# Side-chain swaps in a minibinder against a Malvoideae kinase domain

The target is a serine-threonine/tyrosine-protein kinase catalytic domain-containing protein from Malvoideae.

Target sequence: MSQASTKKESLDVMATLGYLDSESLSGKIDVYAFGVVLLEVICGKTPVFEANGQKRSLAAWANWFFKNGTIYHNIDPYLKGRIAPECFNKYVEIAMSCISYSADERPSIGEVEATLQDALELQKKADSEMKSIIPHSEVMYEDELFCAP

Starting binder sequence: QKKEVYASYFRQFAKKIRKAIRKLSDPEMSDEVVDLILEALILMVRFLYAFKKLEEEDEEEADAEFSAMAEMLLKMFKKKLEEKKKKKKKKQ

Predicted complex (target, then binder):
Amino acid sequence: MSQASTKKESLDVMATLGYLDSESLSGKIDVYAFGVVLLEVICGKTPVFEANGQKRSLAAWANWFFKNGTIYHNIDPYLKGRIAPECFNKYVEIAMSCISYSADERPSIGEVEATLQDALELQKKADSEMKSIIPHSEVMYEDELFCAP
Amino acid sequence: QKKEVYASYFRQFAKKIRKAIRKLSDPEMSDEVVDLILEALILMVRFLYAFKKLEEEDEEEADAEFSAMAEMLLKMFKKKLEEKKKKKKKKQ
């Protein structure tokens, strides 16, 4: 029986709050939480983290960099140069859609799955092409991430 | 509430994925790491869909099944990582 583990984890208020949408509780809360997972994985940060002595929401932090066209420079350094541009664009697109302010703009679970499958296929294609021509460490795709308005 | 249960399980999954990525810090093992991450996330979202269907039928059974399926999913992810390590060593 895992009651103690489940209860302890449900009472970790600060870490848990980063996965919850405080403004829209009526729909697609699971999709929002999954979107935060997507950001956590690619950014290497917890849903609520400390920067410059301030606690910050990962969702708000990522949204700011996404709007400024600089989110690629703020992802987990281990993933830089390894994630293909088309895969990255699909991944970020669906992650940002999952955390949309309006629940109506959030994707369905099926859309999330389909988009991640598309991203996987794009990454597999890029990995195959890079192995035959260029080592993965030499791939740079910054131009697409810096195309601001 | 249910929101806190979802957040707790998602936190566990994300943590384990990030830890697995750090254990692949060996440059020779970095090939296709993005593929493995995406495969794990796709399995997680499929699990979320199944969990929502089960939750509509029986809340307590759904909570127990979610935990068991989450553990199974994480074990499958670890197994794929170990298999990739073995294949890379065999090539060398």
């Amino acid at each position: 029986m895992s009651q103690a583990s489940t209860k302890k984890e449900s009472l970790d208020v600060m870490a848990t709050l980063g996965y919850l949408d405080s403004e829209s509780l009526s729909g697609k809360i699971d999709v929002y939480a999954f979107g935060v997972v997507l950001l956590e994985v690619i950014c290497g940060k917890t849903p609520v983290f400390e920067a410059n002595g301030q606690k910050r929401s990962l969702a708000a932090w990522a949204n700011w960099f996404f709007k400024n066209g600089t989110i690629y420079h703020n992802i987990d350094p281990y993933l830089k140069g390894r994630i293909a541009p088309e895969c990255f664009n699909k991944y970020v697109e669906i992650a940002m859609s999952c955390i949309s302010y309006s629940a109506d703009e959030r994707p369905s679970i099926g859309e999330v799955e389909a988009t991640l499958q598309d991203a996987l296929e794009l990454q597999k294609k890029a990995d195959s092409e890079m192995k035959s021509i260029i080592p993965h460490s030499e791939v740079m795709y910054e131009d697409e991430l810096f195309c601001a308005p | 509430q249910k929101k806190e249960v979802y957040a707790s399980y998602f936190r566990q999954f994300a943590k384990k994925i990030r830890k697995a990525i750090r254990k692949l810090s060996d440059p020779e093992m970095s090939d296709e790491v993005v593929d493995l991450i995406l495969e794990a996330l796709i399995l997680m979202v499929r699990f979320l869909y199944a969990f929502k269907k089960l939750e509509e039928e029986d809340e307590e059974e759904a909570d127990a099944e979610f935990s068991a399926m989450a553990e199974m999913l994480l074990k499958m992810f670890k197994k794929k990582l170990e298999e990739k390590k073995k294949k890379k060593k065999k090539k060398q």

All structures and binding effects are computed estimates that await experimental confirmation.

## p.Glu4Tyr, p.Ile17Thr, p.Leu24Ile and p.Glu39Lys

In this variant, the predicted interaction is about as strong as in the template, the best design so far and initially the starting binder. In the binder's first helix, Tyr4 reaches target Leu20, Thr17 keeps target Val41, and Ile24 loses a backbone hydrogen bond to target Tyr78. In the second, Lys39 still touches target Leu120 but brings a like charge near target Lys124. Gains and losses may cancel, and the template stays.

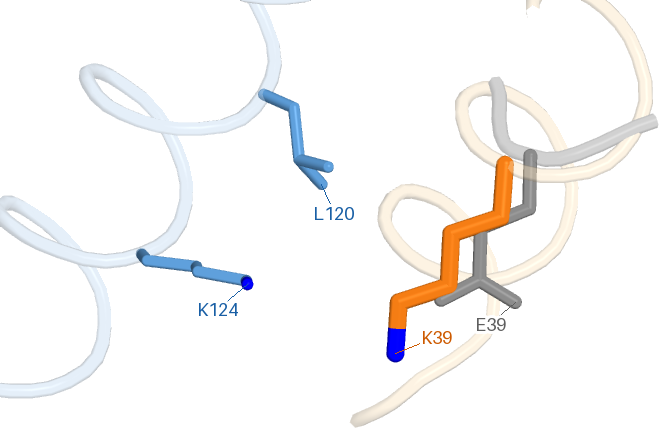
The p.Glu39Lys swap, with the old side chain gray, the new one orange, and target Leu120 and Lys124 blue. Throughout, dashed lines are the polar contacts of just the one model drawn; only those that persist from model to model count as bonds in the text.

## p.Lys15Glu and p.Phe51Ile

After these swaps, the predicted affinity is about the same. Neither position, in the first and second helices respectively, holds a steady target contact before or after, which may explain why even a charge reversal is tolerated. Neither swap is kept.

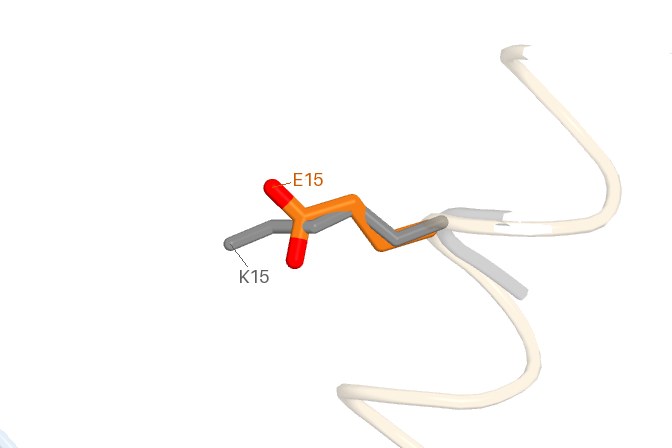
The p.Lys15Glu swap, with no target residue close enough to draw.

## p.Arg18Tyr and p.Leu38Trp

The binder carrying this pair is predicted to underperform the template by far and cannot be placed reliably on the target. In the template, binder Arg18 forms a salt bridge with target Glu40, and binder Leu38 nestles among target Tyr91, Ala119 and Leu120. Tyrosine removes the charge and tryptophan may be too bulky, but their effects cannot be separated.

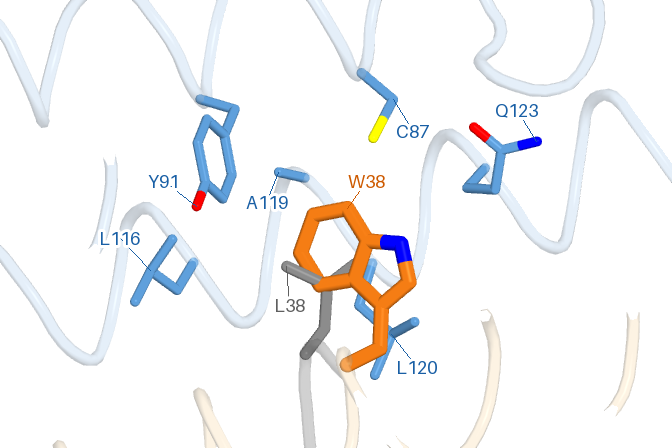
The p.Leu38Trp swap among target Cys87, Tyr91, Leu116, Ala119, Leu120 and Gln123.

## p.Arg11Phe and p.Val45Ala

These swaps seem to matter little for predicted binding and are not adopted. Binder Phe11 keeps arginine's contact with target Tyr19 and adds target Met14 and Leu17. The smaller binder Ala45 retains target Phe34 and Glu113 while trading Val112 for Ile109. Extra nonpolar contact at one site may offset lost bulk at the other.

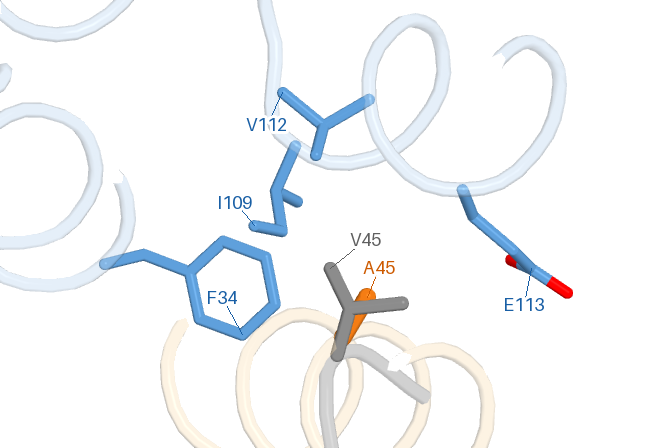
The p.Val45Ala swap beside target Phe34, Ile109, Val112 and Glu113.

## p.Ala14Tyr and p.Arg18Met

This pair is predicted to be roughly affinity-neutral, leaving the template unchanged. Binder Met18 gives up the salt bridge to target Glu40 and leans on target Val41. Binder Tyr14 keeps alanine's contacts with target Val37 and Glu40 and adds a hydrogen bond to the latter, perhaps compensating. The salt bridge thus appears dispensable in this setting.

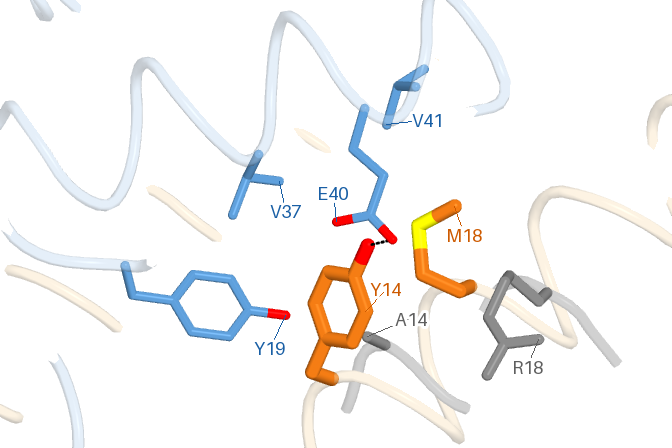
The p.Ala14Tyr and p.Arg18Met swaps near target Tyr19, Val37, Glu40 and Val41, with the old binder laid onto the new pose.

## p.Asp26Ser and p.Leu41Thr

In this variant, the predicted interaction is strengthened, and it becomes the template. Loop residue Asp26 only grazes target Tyr78, and serine makes no steady contact. Binder Leu41 touches target Phe34, Leu38 and Tyr91, whereas threonine keeps only Leu38. Meanwhile, binder Ile37 gains target Leu79 and binder Leu38 gains target Cys87. A smaller residue may let the second helix settle differently, although neither swap is tested alone.

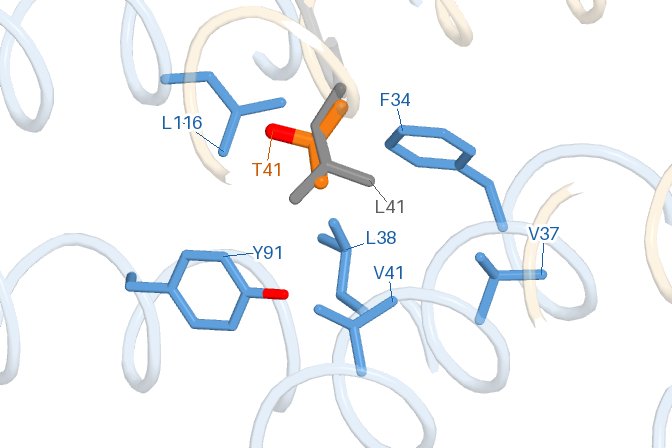
The p.Leu41Thr swap among target Phe34, Val37, Leu38, Val41, Tyr91 and Leu116.

## p.Asp31His, p.Asp35Met, p.Glu39Pro and p.Phe51Asn

After these second-helix swaps, the predicted affinity is far lower. Binder His31 gains a hydrogen bond to target Asp127, while binder Met35 sheds a like-charge pairing with that residue and moves from target Leu120 to Gln123 and Lys124. Binder Pro39 keeps target Leu120, and Asn51 makes no steady contact. These contacts hardly explain the loss, but proline lacks a backbone amide hydrogen and may destabilize the helix.

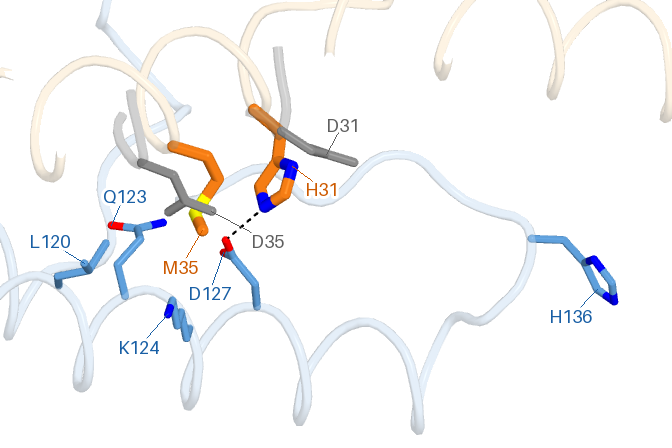
The p.Asp35Met and p.Asp31His swaps near target Leu120, Gln123, Lys124, Asp127 and His136.

## p.Ser25Asn, p.Asp35Ile, p.Glu39Tyr and p.Leu48Phe

The binder carrying these swaps falls far short of the template in predicted binding. Binder Asn25 keeps target Tyr78, Ile35 extends from target Leu120 to Gln123 and Lys124, and Tyr39 adds a hydrogen bond to target Lys124. Binder Phe48, however, loses leucine's contact with target Phe34. That loss could matter, as could removing acidic side chains near a target lysine.

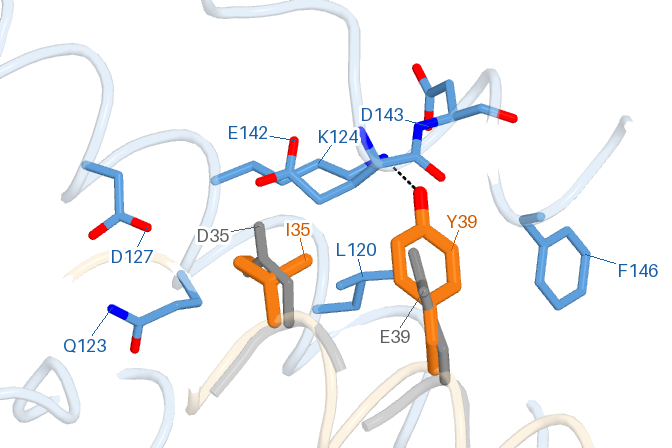
The p.Asp35Ile and p.Glu39Tyr swaps near target Leu120, Gln123, Lys124 and Asp127.

## p.Tyr49Lys and p.Ala62Val

These swaps seem to hurt predicted binding and are set aside. Binder Tyr49 rests against target Ile109 and hydrogen-bonds to target Glu113, whereas lysine forms a salt bridge with Glu113 but loses Ile109. Position 62, in the binder's third helix, has no steady target contact either way. The lost nonpolar contact or an internal effect of valine could be responsible.

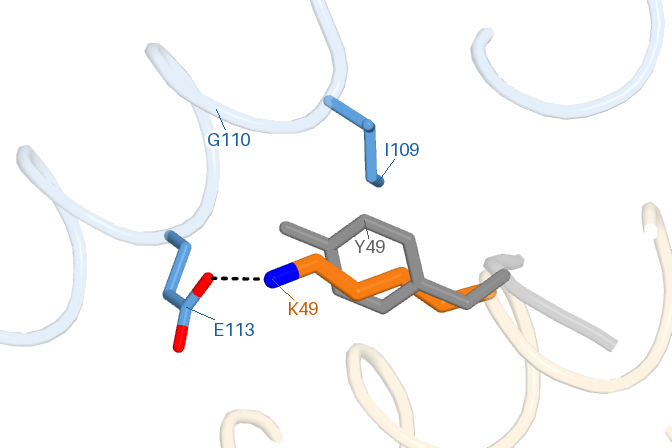
The p.Tyr49Lys swap beside target Ile109, Gly110 and Glu113.

## p.Asp31Asn and p.Val34Ser

This pair is predicted to be affinity-reducing. Binder Asn31 meets target Asp127, which aspartate only brushes. Binder Val34 lies against target Arg82, Ile83 and Gln123; serine hydrogen-bonds to the Arg82 backbone and retains Gln123 but loses Ile83. The polar bond may be a poor exchange for nonpolar packing.

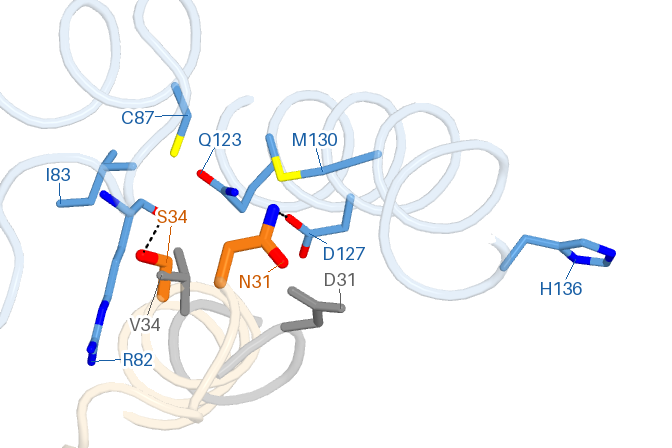
The p.Val34Ser and p.Asp31Asn swaps near target Arg82, Ile83, Gln123 and Asp127.

## p.Leu38Ala and p.Met44His

In this variant, the predicted interaction is greatly weakened, and no reliable binding mode emerges. Alanine probably underfills the space that binder Leu38 occupies among target Cys87, Tyr91, Ala119 and Leu120. Histidine puts a polar ring where binder Met44 meets target Phe34 and Val37. Either could disrupt this hydrophobic surface.

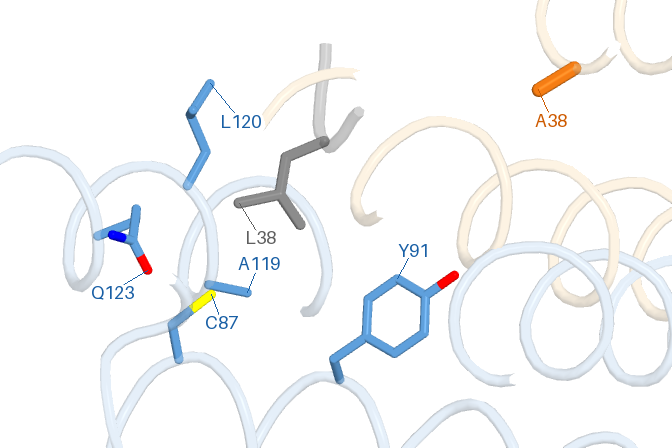
The p.Leu38Ala swap near target Cys87, Tyr91, Ala119, Leu120 and Gln123, with the variant laid onto the earlier design's pose.

## p.Ala14Ile and p.Ser30His

After these swaps, the predicted affinity is lower. Binder Ile14 adds contact with target Val37, and binder His30 adds a hydrogen bond to target Arg82 and contact with target Glu138. However, binder Phe10 loses target Ala33 and Val37, and binder Ile17 loses target Val41. The branched isoleucine may displace its first-helix neighbors, although histidine's share is unknown.

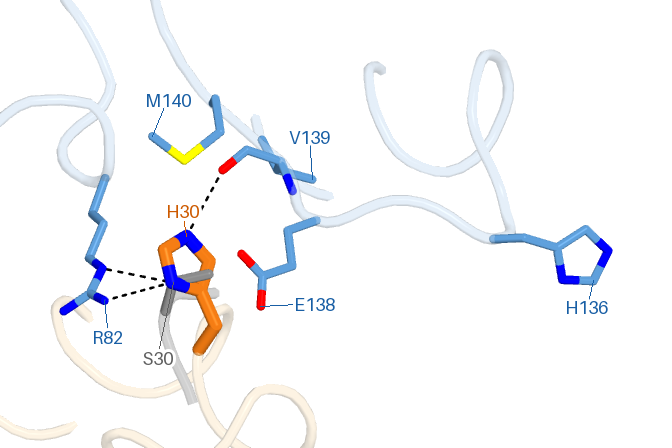
The p.Ser30His swap near target Arg82, His136 and Glu138.

## p.Lys3Arg, p.Met44Ile, p.Tyr49Lys and p.Lys52Gln

The binder carrying these swaps is predicted to outperform the template by a wide margin and replaces it. Where binder Lys3 has no steady contact, arginine touches target Leu20 and Gly27 and hydrogen-bonds to the backbone of target Asp21. Binder Ile44 keeps target Phe34 but not Val37, and Gln52 keeps target Ile109. Binder Lys49 now forms its salt bridge with target Glu113 while also retaining Ile109, unlike in its earlier pairing with p.Ala62Val.

Elsewhere, binder Arg18 gains a hydrogen bond to the backbone of target Gly44, and binder Thr41 reaches target Phe34. Better anchoring of both helices is plausible, but no single swap can be credited.

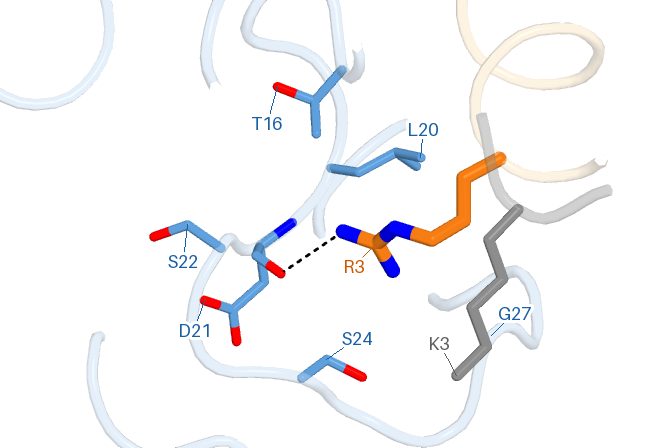
The p.Lys3Arg swap near target Leu20, Asp21 and Gly27, with the old binder laid onto the new pose.

## p.Ser30Val, p.Asp35Glu, p.Ile42Tyr and p.Glu59Asn

These swaps seem to hurt predicted binding badly. Binder Val30 loses target Arg82, Glu35 leaves target Leu120 while remaining near the like-charged Asp127, and Asn59 loses a marginal contact with target Lys28. Binder Tyr42 keeps target Gln117 but exchanges Leu116 and Leu120 for Glu113. Giving up isoleucine's fit against those leucines is a plausible cost.

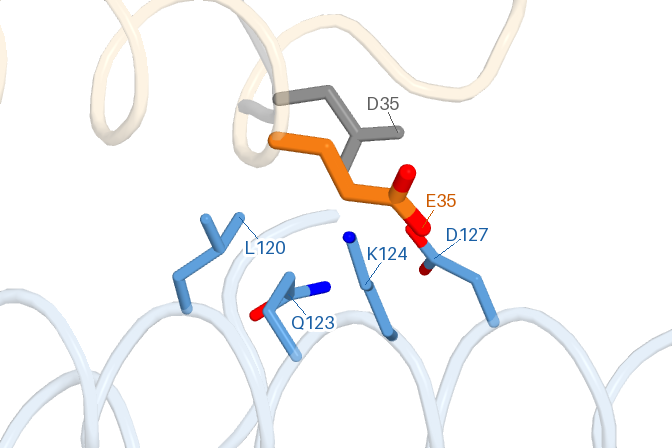
The p.Asp35Glu swap near target Leu120, Gln123, Lys124 and Asp127.

## p.Arg3Lys, p.Arg11Phe, p.Ser25Ala and p.Ala50Ile

This set is predicted to be strongly affinity-reducing. Binder Lys3 keeps target Leu20 but loses Gly27 and the hydrogen bond to the Asp21 backbone. Binder Phe11 and Ala25 retain target Tyr19 and Tyr78 respectively, and position 50 stays without steady contact. Since Phe11 is tolerated in an earlier variant, the loss of Arg3 is a likely, though unproven, contributor.

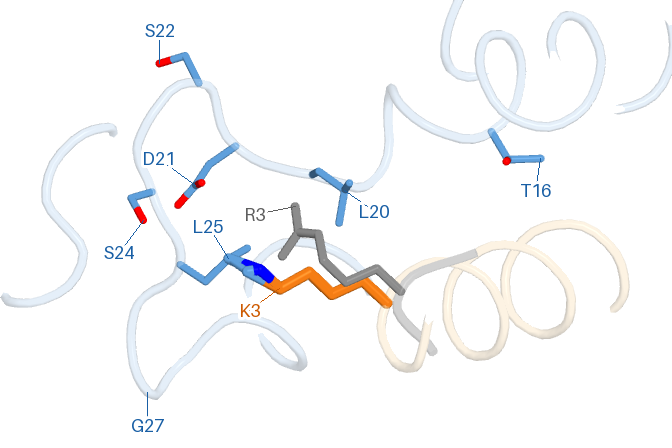
The p.Arg3Lys swap near target Leu20, Asp21 and Gly27.

## p.Arg3Ser, p.Leu38His, p.Arg46Ala and p.Glu55Phe

In this variant, the predicted interaction is greatly weakened, with no dependable placement on the target. Serine lacks the reach of binder Arg3, and histidine brings polarity to the hydrophobic site of binder Leu38. Alanine removes binder Arg46's salt bridge to target Glu113, while phenylalanine replaces an acid beside target Lys28. Any of these could contribute.

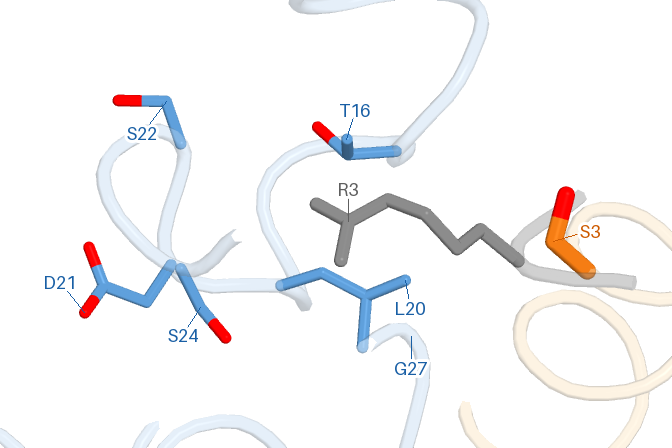
The p.Arg3Ser swap near target Leu20, Asp21 and Gly27, with the variant laid onto the earlier design's pose.

## The resulting design and the target's preferences

The best design carries p.Lys3Arg, p.Asp26Ser, p.Leu41Thr, p.Met44Ile, p.Tyr49Lys and p.Lys52Gln. It is predicted to bind far better than the starting binder, with a confidently modelled interface.

Final binder sequence: QKREVYASYFRQFAKKIRKAIRKLSSPEMSDEVVDLILEATILIVRFLKAFQKLEEEDEEEADAEFSAMAEMLLKMFKKKLEEKKKKKKKKQ

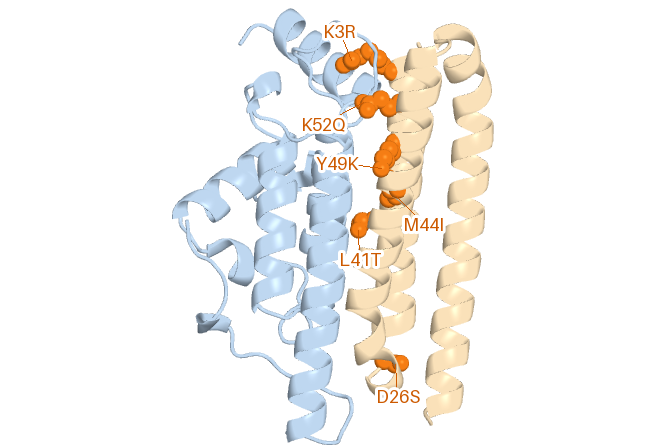
The whole final complex, with the target pale blue, the binder pale orange, and side chains that differ from the start as orange spheres.

The predictions favor a nonpolar second-helix face of moderate bulk. Binder Val34 meets target Ile83, Leu38 sits against target Cys87, Tyr91, Ala119 and Leu120, and Ile42 covers target Leu116 and Leu120. The small Thr41, with Ile44, Val45 and Leu48, surrounds target Phe34. In the first helix, binder Phe10, Ala14 and Ile17 cover the patch containing target Val37 and Val41.

Around this core, the predictions favor long basic side chains: binder Arg3 at the backbone of target Asp21, Arg18 at target Glu40, and Arg46 and Lys49 at target Glu113, with Lys49 also touching Ile109.

They disfavor a much larger, smaller or more polar residue at binder position 38, and proline within the second helix. Every variant replacing binder Asp35 also fares far worse, despite its like-charged target neighbor Asp127. Because swaps always come in groups, these preferences remain inferences, but added polar bonds often accompany a predicted loss when existing nonpolar contacts are given up.